Designing a nanobody against a DUF371 protein

Our target is a DUF371 domain-containing protein from the archaeon Natranaeroarchaeum. The site we are looking at spans several strands and their neighbouring loops, and it mixes charged and nonpolar side chains.

Here is the target: MEERISAHGHKHVSADHASTFEVTTDDFLTPAGDCILAIEADRAPADFDPEFVDACQDAEATITATVEVGGMSQSVTGSGHPDLSFESDRSAVVRASDHVDDRTVTVNADHGAIGIDDEIVDALAAGTELTLTLEVE

And here is the starting nanobody: QVQLQESGGGLVQAGGSLRLSCVASGRTISDFSMVWFRQAPGKERKFVAAIRGGRTWYAESVKGRFTISRDNAKNTVHLQMNSLKPEDTAVYYCHSQDGDTLDRYWGKGTQVTVSS

Here is the predicted structure of the unmutated complex.
Amino acid sequence: MEERISAHGHKHVSADHASTFEVTTDDFLTPAGDCILAIEADRAPADFDPEFVDACQDAEATITATVEVGGMSQSVTGSGHPDLSFESDRSAVVRASDHVDDRTVTVNADHGAIGIDDEIVDALAAGTELTLTLEVE
Amino acid sequence: QVQLQESGGGLVQAGGSLRLSCVASGRTISDFSMVWFRQAPGKERKFVAAIRGGRTWYAESVKGRFTISRDNAKNTVHLQMNSLKPEDTAVYYCHSQDGDTLDRYWGKGTQVTVSS
């Protein structure tokens, strides 16, 4: 099962955050927003299909987050969690920690924003379109 | 929870200076990113300055005139605004983000009015 979000980068993308990365519906990004990869997302977790959400609400589920930017792609693997609510209408957050809030789409991910390849980060800093695909197994 | 309160706004003549403060309560914010935004009437909110750790950033329109700083002992962030221009007239907002949880907090704003 999968869900997709389309967004785009911004000149202030740095991808320096160690434990998270984020795709947001916000229309701005400041230099201090070091977790944010893309802005003006067309969807948020609250828009996801209930069957996808149900599958993610399991600590044994594997959730793969794939970013596609400018013909490049990179995947990060994390876990489901019973408390993932998918209630945010604003942001999707991938976390390397086990912290859960209404934005969290996976926990215990392999890395945050800092693990994204420099070539992908450079393309995002140029404003390139991003597709985030979340797959649950 | 973190609450942010801005102060130090007011009316000043062009060429003058003001010092804004943003005092945080509820938690220590020494490891948070702190950002000043401003919003003029009928305009979108714009980035002014940010501080995280020892790093600072400025919008091009304020570079060389404004200085952001942090006093961790007082849980406070400052914006020193020099050489003020009428175009700096806006409500100035303080914003903070927890580096671990990404919880975000906004102040209520303080009015700055620069007259010619």

Residues are numbered sequentially along each chain, without an antibody numbering scheme. Every structure and outcome here is a computed prediction about the interface, untested by experiment.

At the start, the binder's framework residues Phe37 and Phe47, with Trp57 of CDR2, cover the target loop bearing Phe28, Thr30 and Pro31. CDR2 also meets target Asp16 and Asp34, while CDR3 runs past target His17, Val93, Arg95 and Arg103. This nanobody is our current lead, and each design is made from whichever sequence leads at the time.

Design 1. We begin with Arg104Pro in CDR3, and predicted binding is essentially unchanged. The arginine forms a salt bridge with target Glu22 but also sits near the positive charges of target Arg90 and Arg103. Proline makes no lasting contact, so the lost attraction and the relieved repulsion may roughly cancel. Elsewhere, target Ala32 gains packing from binder Ser33 and loses a hydrogen bond from binder Arg52. We keep the starting sequence.

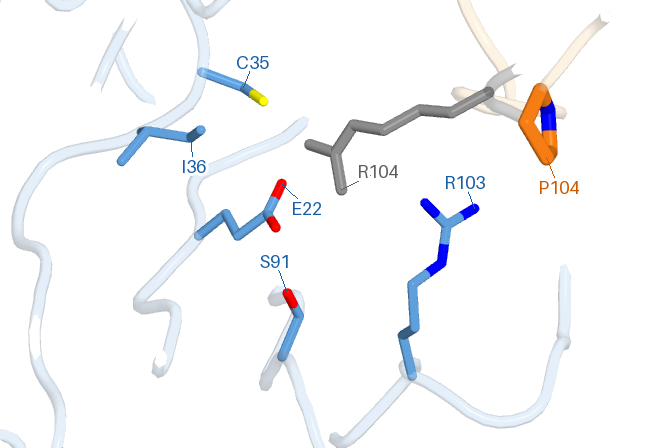
Arg104Pro is shown with the old side chain in gray, the new one in orange, and target residues including Glu22 and Arg103 in blue. Only one of the repeated predictions is pictured each time, with dashes for its possible hydrogen bonds; the text goes by what most predictions agree on, which may be fewer bonds.

Design 2. With Arg52Thr in CDR2, predicted binding is weaker. Binder Arg52 lies against target Asp34, forms a salt bridge with it, and hydrogen bonds to the backbone of target Ala32. The variant cannot be placed reliably, but a short, neutral threonine is presumably a poor substitute in that charge pair.

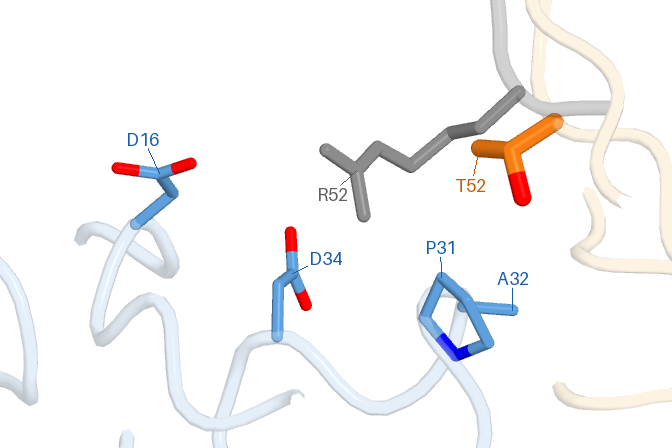
Arg52Thr is shown with target Asp16, Pro31, Ala32 and Asp34.

Design 3. Thr101Asn + Leu102Glu, both in CDR3, is predicted to be deleterious. In the current lead, Thr101 rests on target His99 and makes backbone hydrogen bonds to target Arg95 and Arg103, while Leu102 nestles against target Thr20, Cys35 and Val93. The variant's binding geometry is uncertain. A carboxylate in that largely nonpolar patch is a plausible cost, although we cannot separate the two mutations.

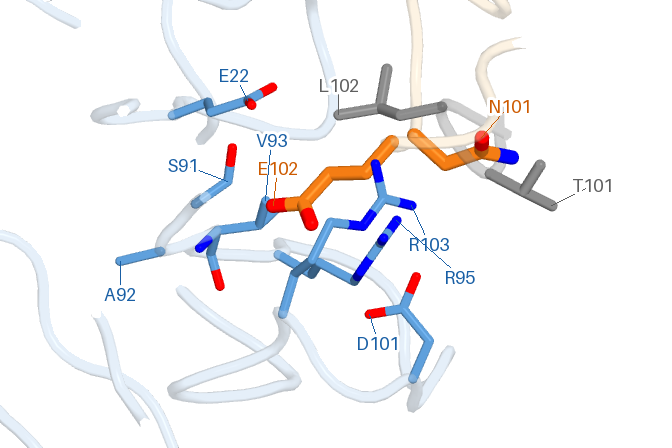
Thr101Asn + Leu102Glu is laid onto the earlier pose, near target Val93, Arg95 and Arg103.

Design 4. For Gly99Asp + Leu102Lys, again in CDR3, predicted binding is reduced. Binder Gly99 hydrogen bonds through its backbone to target His17, and a side chain might disturb that approach. Lysine, meanwhile, brings a charge to the leucine's nonpolar surroundings. Either could matter, and no dependable model of the complex emerges.

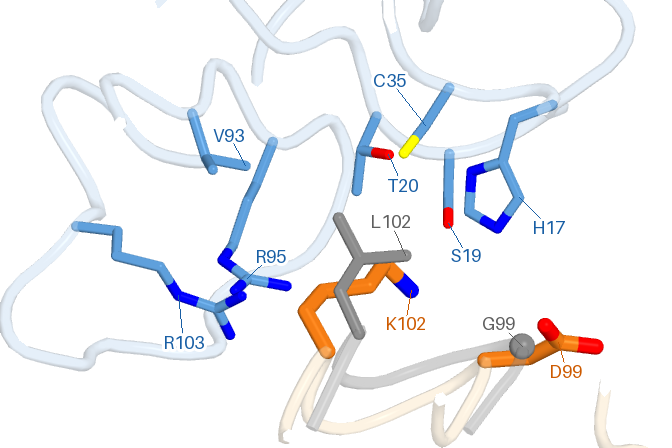
Gly99Asp + Leu102Lys is overlaid on the earlier pose, with target His17, Cys35 and Val93.

Design 5. Arg104Gly makes predicted binding weaker. Glycine cannot form the salt bridge to target Glu22, and the nanobody's placement becomes unclear. But remember that proline gives up the same bridge at no apparent cost. The difference may lie in the backbone, which proline restrains and glycine leaves flexible.

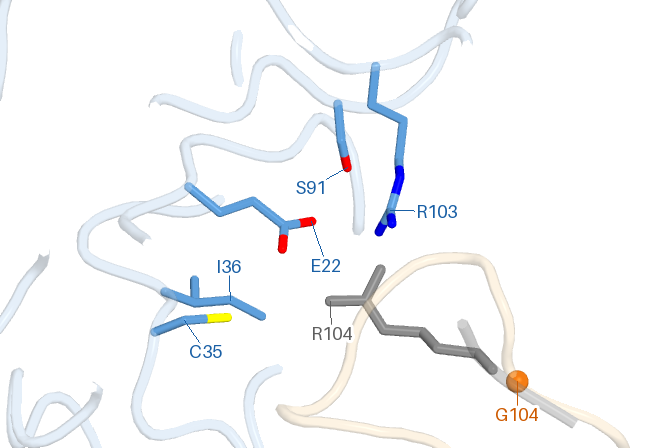
Arg104Gly appears with target Glu22, Ser91 and Arg103.

Design 6. Moving to CDR1, Ser33Ile is predicted to be deleterious. The small serine only grazes target Ala32. A bulky, branched isoleucine might crowd that loop, though without a trustworthy structure for the variant this remains a guess.

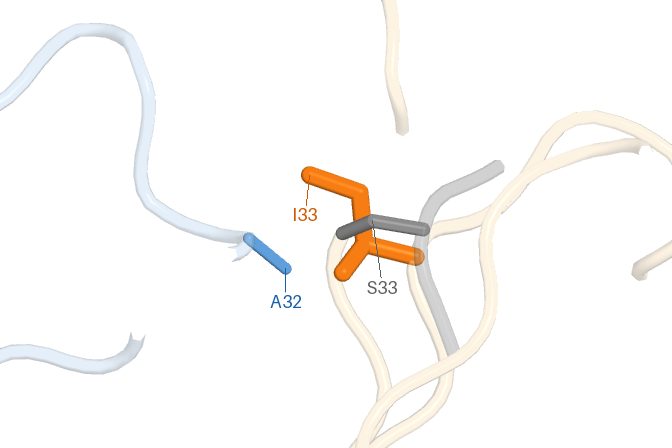
Ser33Ile is shown beside target Ala32.

Design 7. With Arg52Lys, predicted binding is improved. Lysine keeps both the packing and the salt bridge with target Asp34, while giving up the hydrogen bond to the backbone of target Ala32. Set beside the threonine result, this suggests that the positive charge matters more than that hydrogen bond. The contacts do not explain why lysine outdoes arginine. This design becomes the current lead, and Lys52 is carried forward.

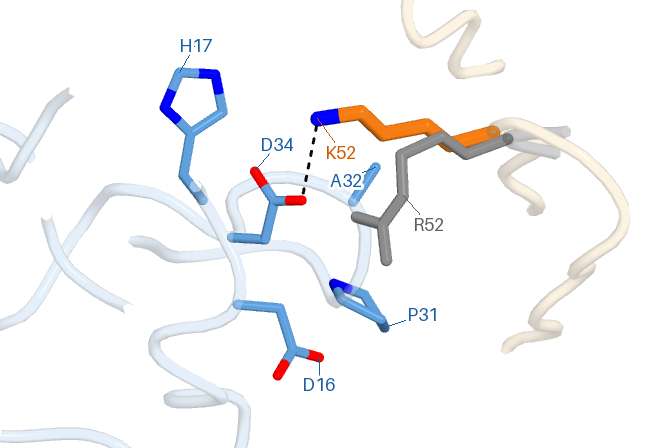
Arg52Lys is shown with target Asp16, Ala32 and Asp34.

Design 8. Ser33Ile + Gly99Glu leaves predicted binding much weaker. The mutations replace small binder residues next to target Ala32 and His17, respectively, and no convincing arrangement is found. Ser33Ile is already unfavorable alone in the starting sequence. Glutamate may add strain where the glycine backbone meets the target, but its share is unknown.

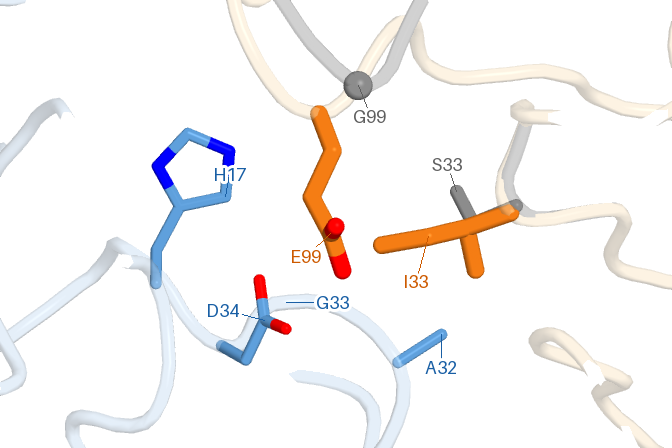
Ser33Ile + Gly99Glu is laid onto the earlier pose, near target His17, Ala32 and Asp34.

Design 9. Asp100Glu + Leu102Ile, in CDR3, makes predicted binding much stronger. Binder Asp100 only skims target Ser19, Thr20 and Arg95, whereas Glu100 makes a backbone hydrogen bond to Ser19. Ile102 keeps the leucine's contacts with target Cys35 and Val93 and its backbone hydrogen bond to target Arg103, and it trades packing on target Thr20 for packing on His17 and Arg103. Elsewhere, binder Trp57 loses contact with target Ala32, and binder Arg104 is no longer close to target Arg90. Both mutations preserve chemistry while altering shape, so the loop may simply seat better, though neither can take the credit alone. Both join Lys52 in the current lead.

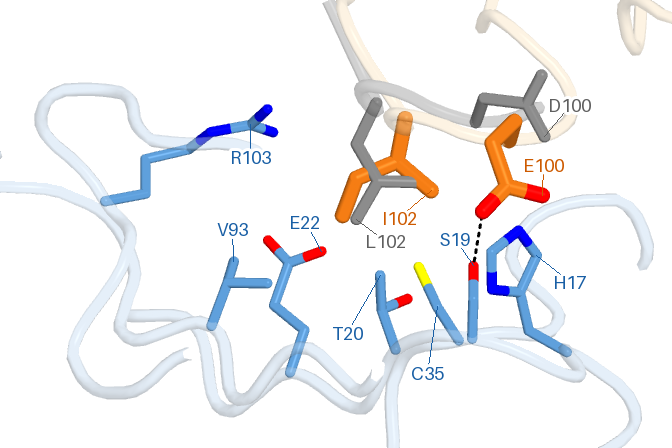
Asp100Glu + Leu102Ile appears with target His17, Ser19, Cys35, Val93 and Arg103.

Design 10. Thr101Asp is predicted to be strongly deleterious. The threonine lies against target His99 and holds a backbone hydrogen bond to target Arg95, while the variant has no well-defined position. The target's own Asp101 is nearby, so charge repulsion may compound the loss of the threonine's fit.

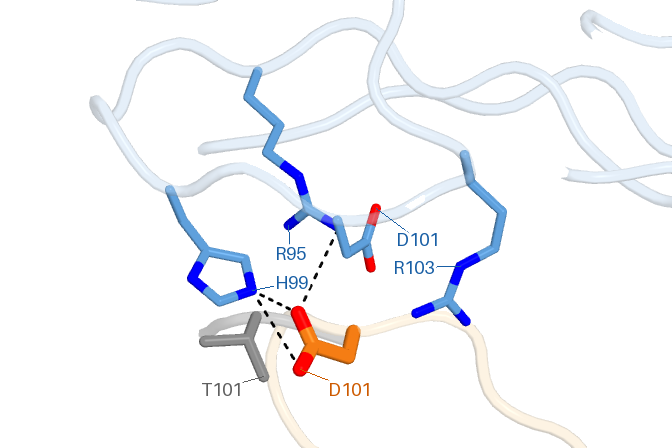
Thr101Asp is shown with target Arg95, His99, Asp101 and Arg103.

Design 11. With Val35Ile + Ile102Trp, predicted binding is greatly reduced. Binder Val35, in CDR1, makes only glancing contact with target Thr30 and Ala32, whereas Ile102 is tucked among target His17, Cys35, Val93 and Arg103. Tryptophan is probably too large for that space, but the complex is too uncertain to confirm this, and Val35Ile may contribute.

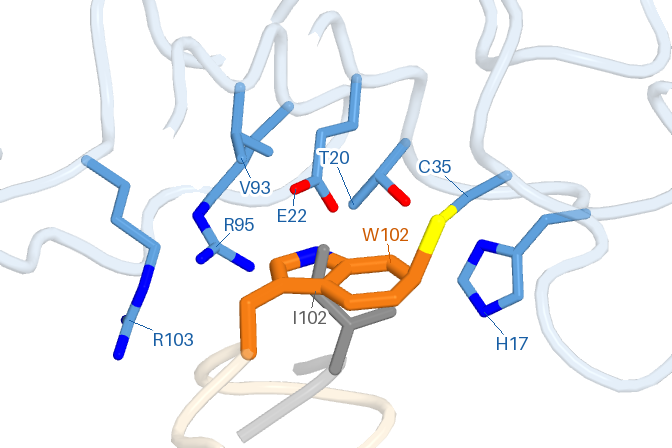
Ile102Trp is shown with target His17, Cys35, Val93 and Arg103.

Design 12. Next comes Thr101Ile, and predicted binding is far weaker. Isoleucine is branched like threonine, but it is larger and lacks the hydroxyl. It merely brushes its neighbours, losing the backbone hydrogen bond to target Arg95 and the packing on target His99. Binder Ile102 also comes away from target His17. Binder Trp57 gains contact with target Ala32, and binder Arg104 gains a salt bridge to target Asp26, but these do not compensate. Threonine seems to help position this whole stretch of CDR3.

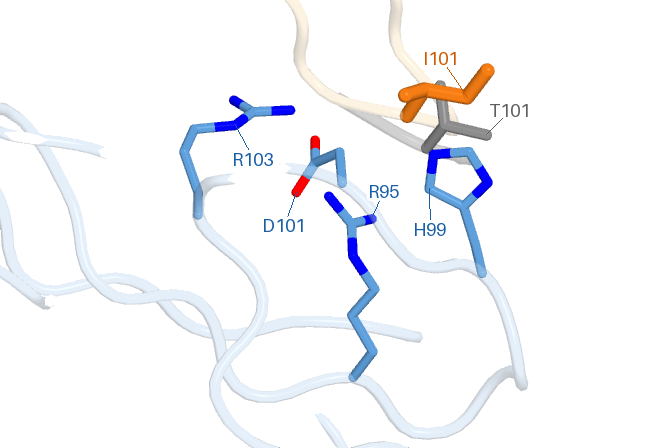
Thr101Ile appears with target Arg95, His99, Asp101 and Arg103.

Design 13. Ile102Val reduces predicted binding. Valine, one carbon smaller, still touches target His17 and Cys35 and keeps the backbone hydrogen bond to target Arg103. It no longer packs against target Val93 or Arg103, which suggests that it underfills the space.

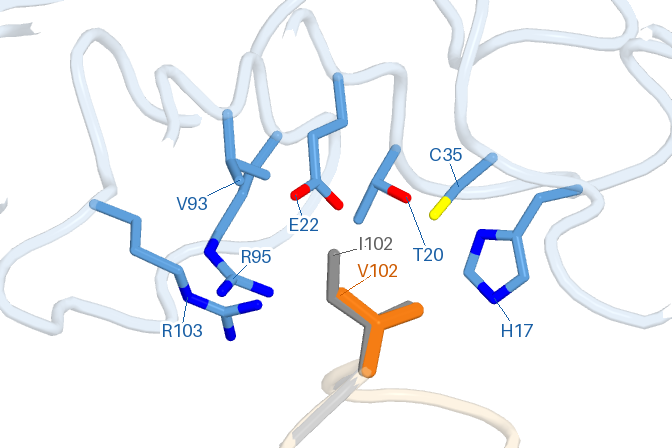
Ile102Val is shown among target His17, Cys35, Val93 and Arg103.

Design 14. For Ser33Asn + Arg104Lys, predicted binding is much weaker. Asn33 packs against target Ala32 and hydrogen bonds to its backbone and to target Asp34. Lys104, like the arginine, pairs with target Glu22 and sits near target Arg103. Binder Lys52 even adds a salt bridge to target Asp16, and binder Gln97 a hydrogen bond to target Asp34. These contacts do not explain the result, and they remind us that added interactions need not mean a better predicted interface.

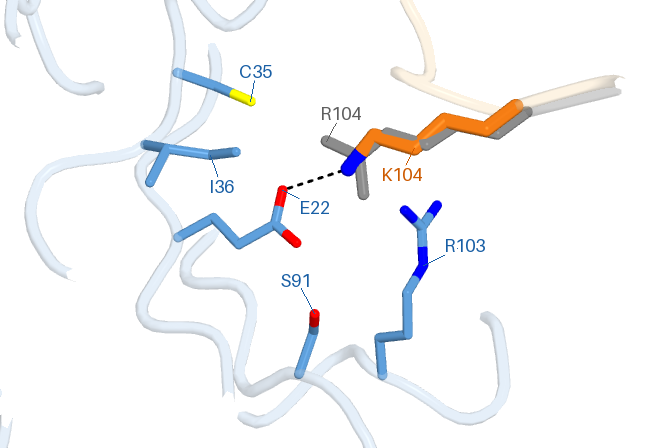
Arg104Lys is shown with target Glu22, Ser91 and Arg103.

Design 15. Back in CDR2, Lys52Leu is predicted to be highly deleterious. The salt bridge to target Asp34 disappears, and the nanobody adopts a different pose in which leucine only just reaches target Ser19. Together with the threonine result, this suggests that a positive charge here helps orient the binder.

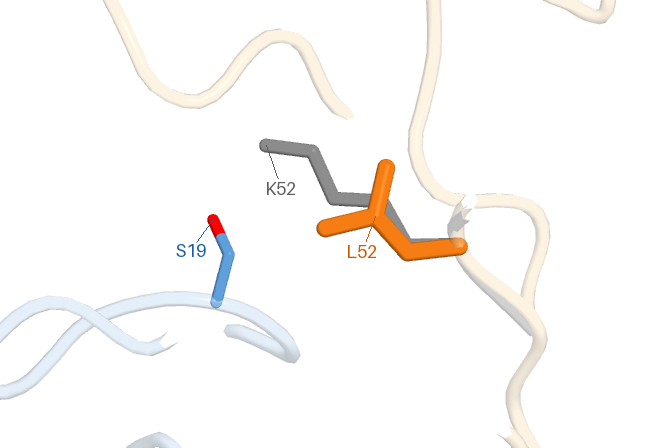
Lys52Leu is shown near target Ser19, with the old binder laid onto the new pose.

Design 16. Val35Tyr + Arg104Phe sharply reduces predicted binding. Tyrosine puts a large ring where valine lightly meets target Thr30 and Ala32, and phenylalanine removes the charge that pairs with target Glu22. No reliable placement results. Since proline is tolerated at binder position 104 in the starting sequence, added bulk at either position may matter more than the lost salt bridge.

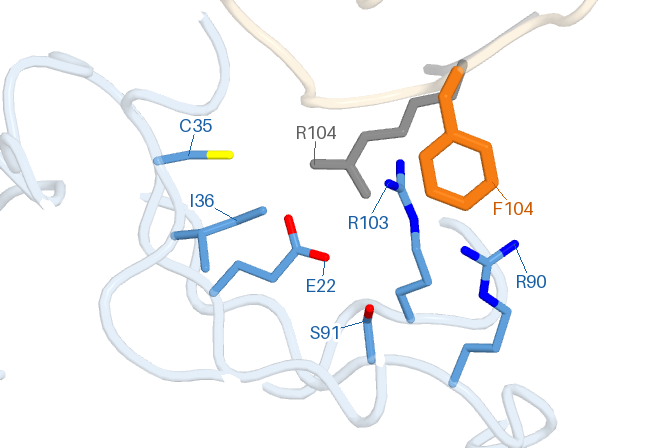
Arg104Phe is overlaid on the earlier pose, with target Glu22, Arg90 and Arg103.

Design 17. With Ser33Tyr + Thr101Gln, predicted binding is far weaker. Tyrosine adds bulk beside target Ala32, and the longer glutamine replaces the threonine that sits against target Arg95 and His99. How this variant would dock is unresolved. Single mutations at both positions are unfavorable in earlier designs, so either change could be responsible.

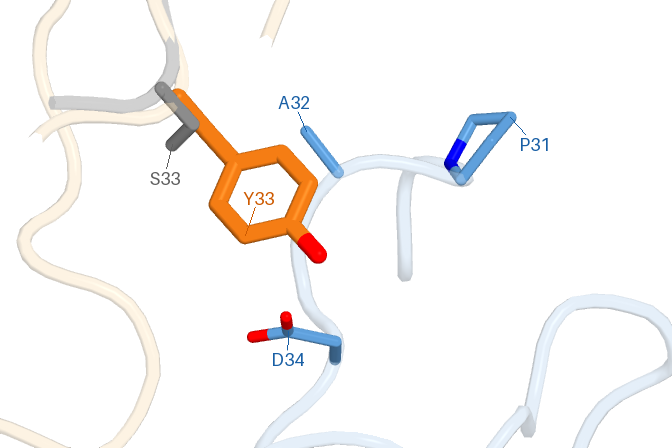
Ser33Tyr is laid onto the earlier pose, beside target Pro31, Ala32 and Asp34.

The best design overall is therefore design 9, which carries Arg52Lys + Asp100Glu + Leu102Ile. Its predicted binding is much stronger than that of the starting nanobody, and its interface is modelled with confidence.

Here is its sequence: QVQLQESGGGLVQAGGSLRLSCVASGRTISDFSMVWFRQAPGKERKFVAAIKGGRTWYAESVKGRFTISRDNAKNTVHLQMNSLKPEDTAVYYCHSQDGETIDRYWGKGTQVTVSS

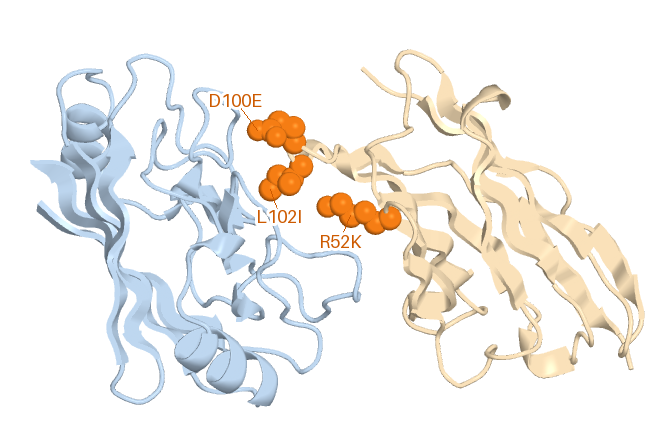
The whole final complex is shown with the target in pale blue, the binder in pale orange, and the side chains that differ from the start as orange spheres.

So what does this target want from a binder? The predictions favor a CDR3 whose backbone, from Gly99 to Ile102, hydrogen bonds to target His17, Ser19, Arg95 and Arg103. Within that stretch they favor threonine at 101 and a medium-sized hydrophobic side chain at 102 that reaches target Cys35 and Val93, with the best result coming from isoleucine alongside glutamate at 100. At binder position 52 they favor a positive charge facing target Asp34, with lysine ahead of arginine.

Around these positions, binder Phe37, Phe47 and Trp57 supply aromatic packing against the target loop from Phe28 to Pro31, and binder Asp103 pairs with target Arg103, although no design tests those binder residues. Binder Arg104 pairs with target Glu22, but the neutral proline result suggests that this bridge is dispensable, at least in the starting sequence.

The predictions disfavor removing the charge at binder position 52, replacing Thr101, shrinking Ile102 or putting glycine at 104. They also disfavor larger residues at 33. Bulk at 35, acidic residues at 99, and charged or very large residues at 102 look unpromising too, though that evidence comes only from paired mutations. On this surface, the predicted gains come from keeping a side chain's chemistry and refining its shape.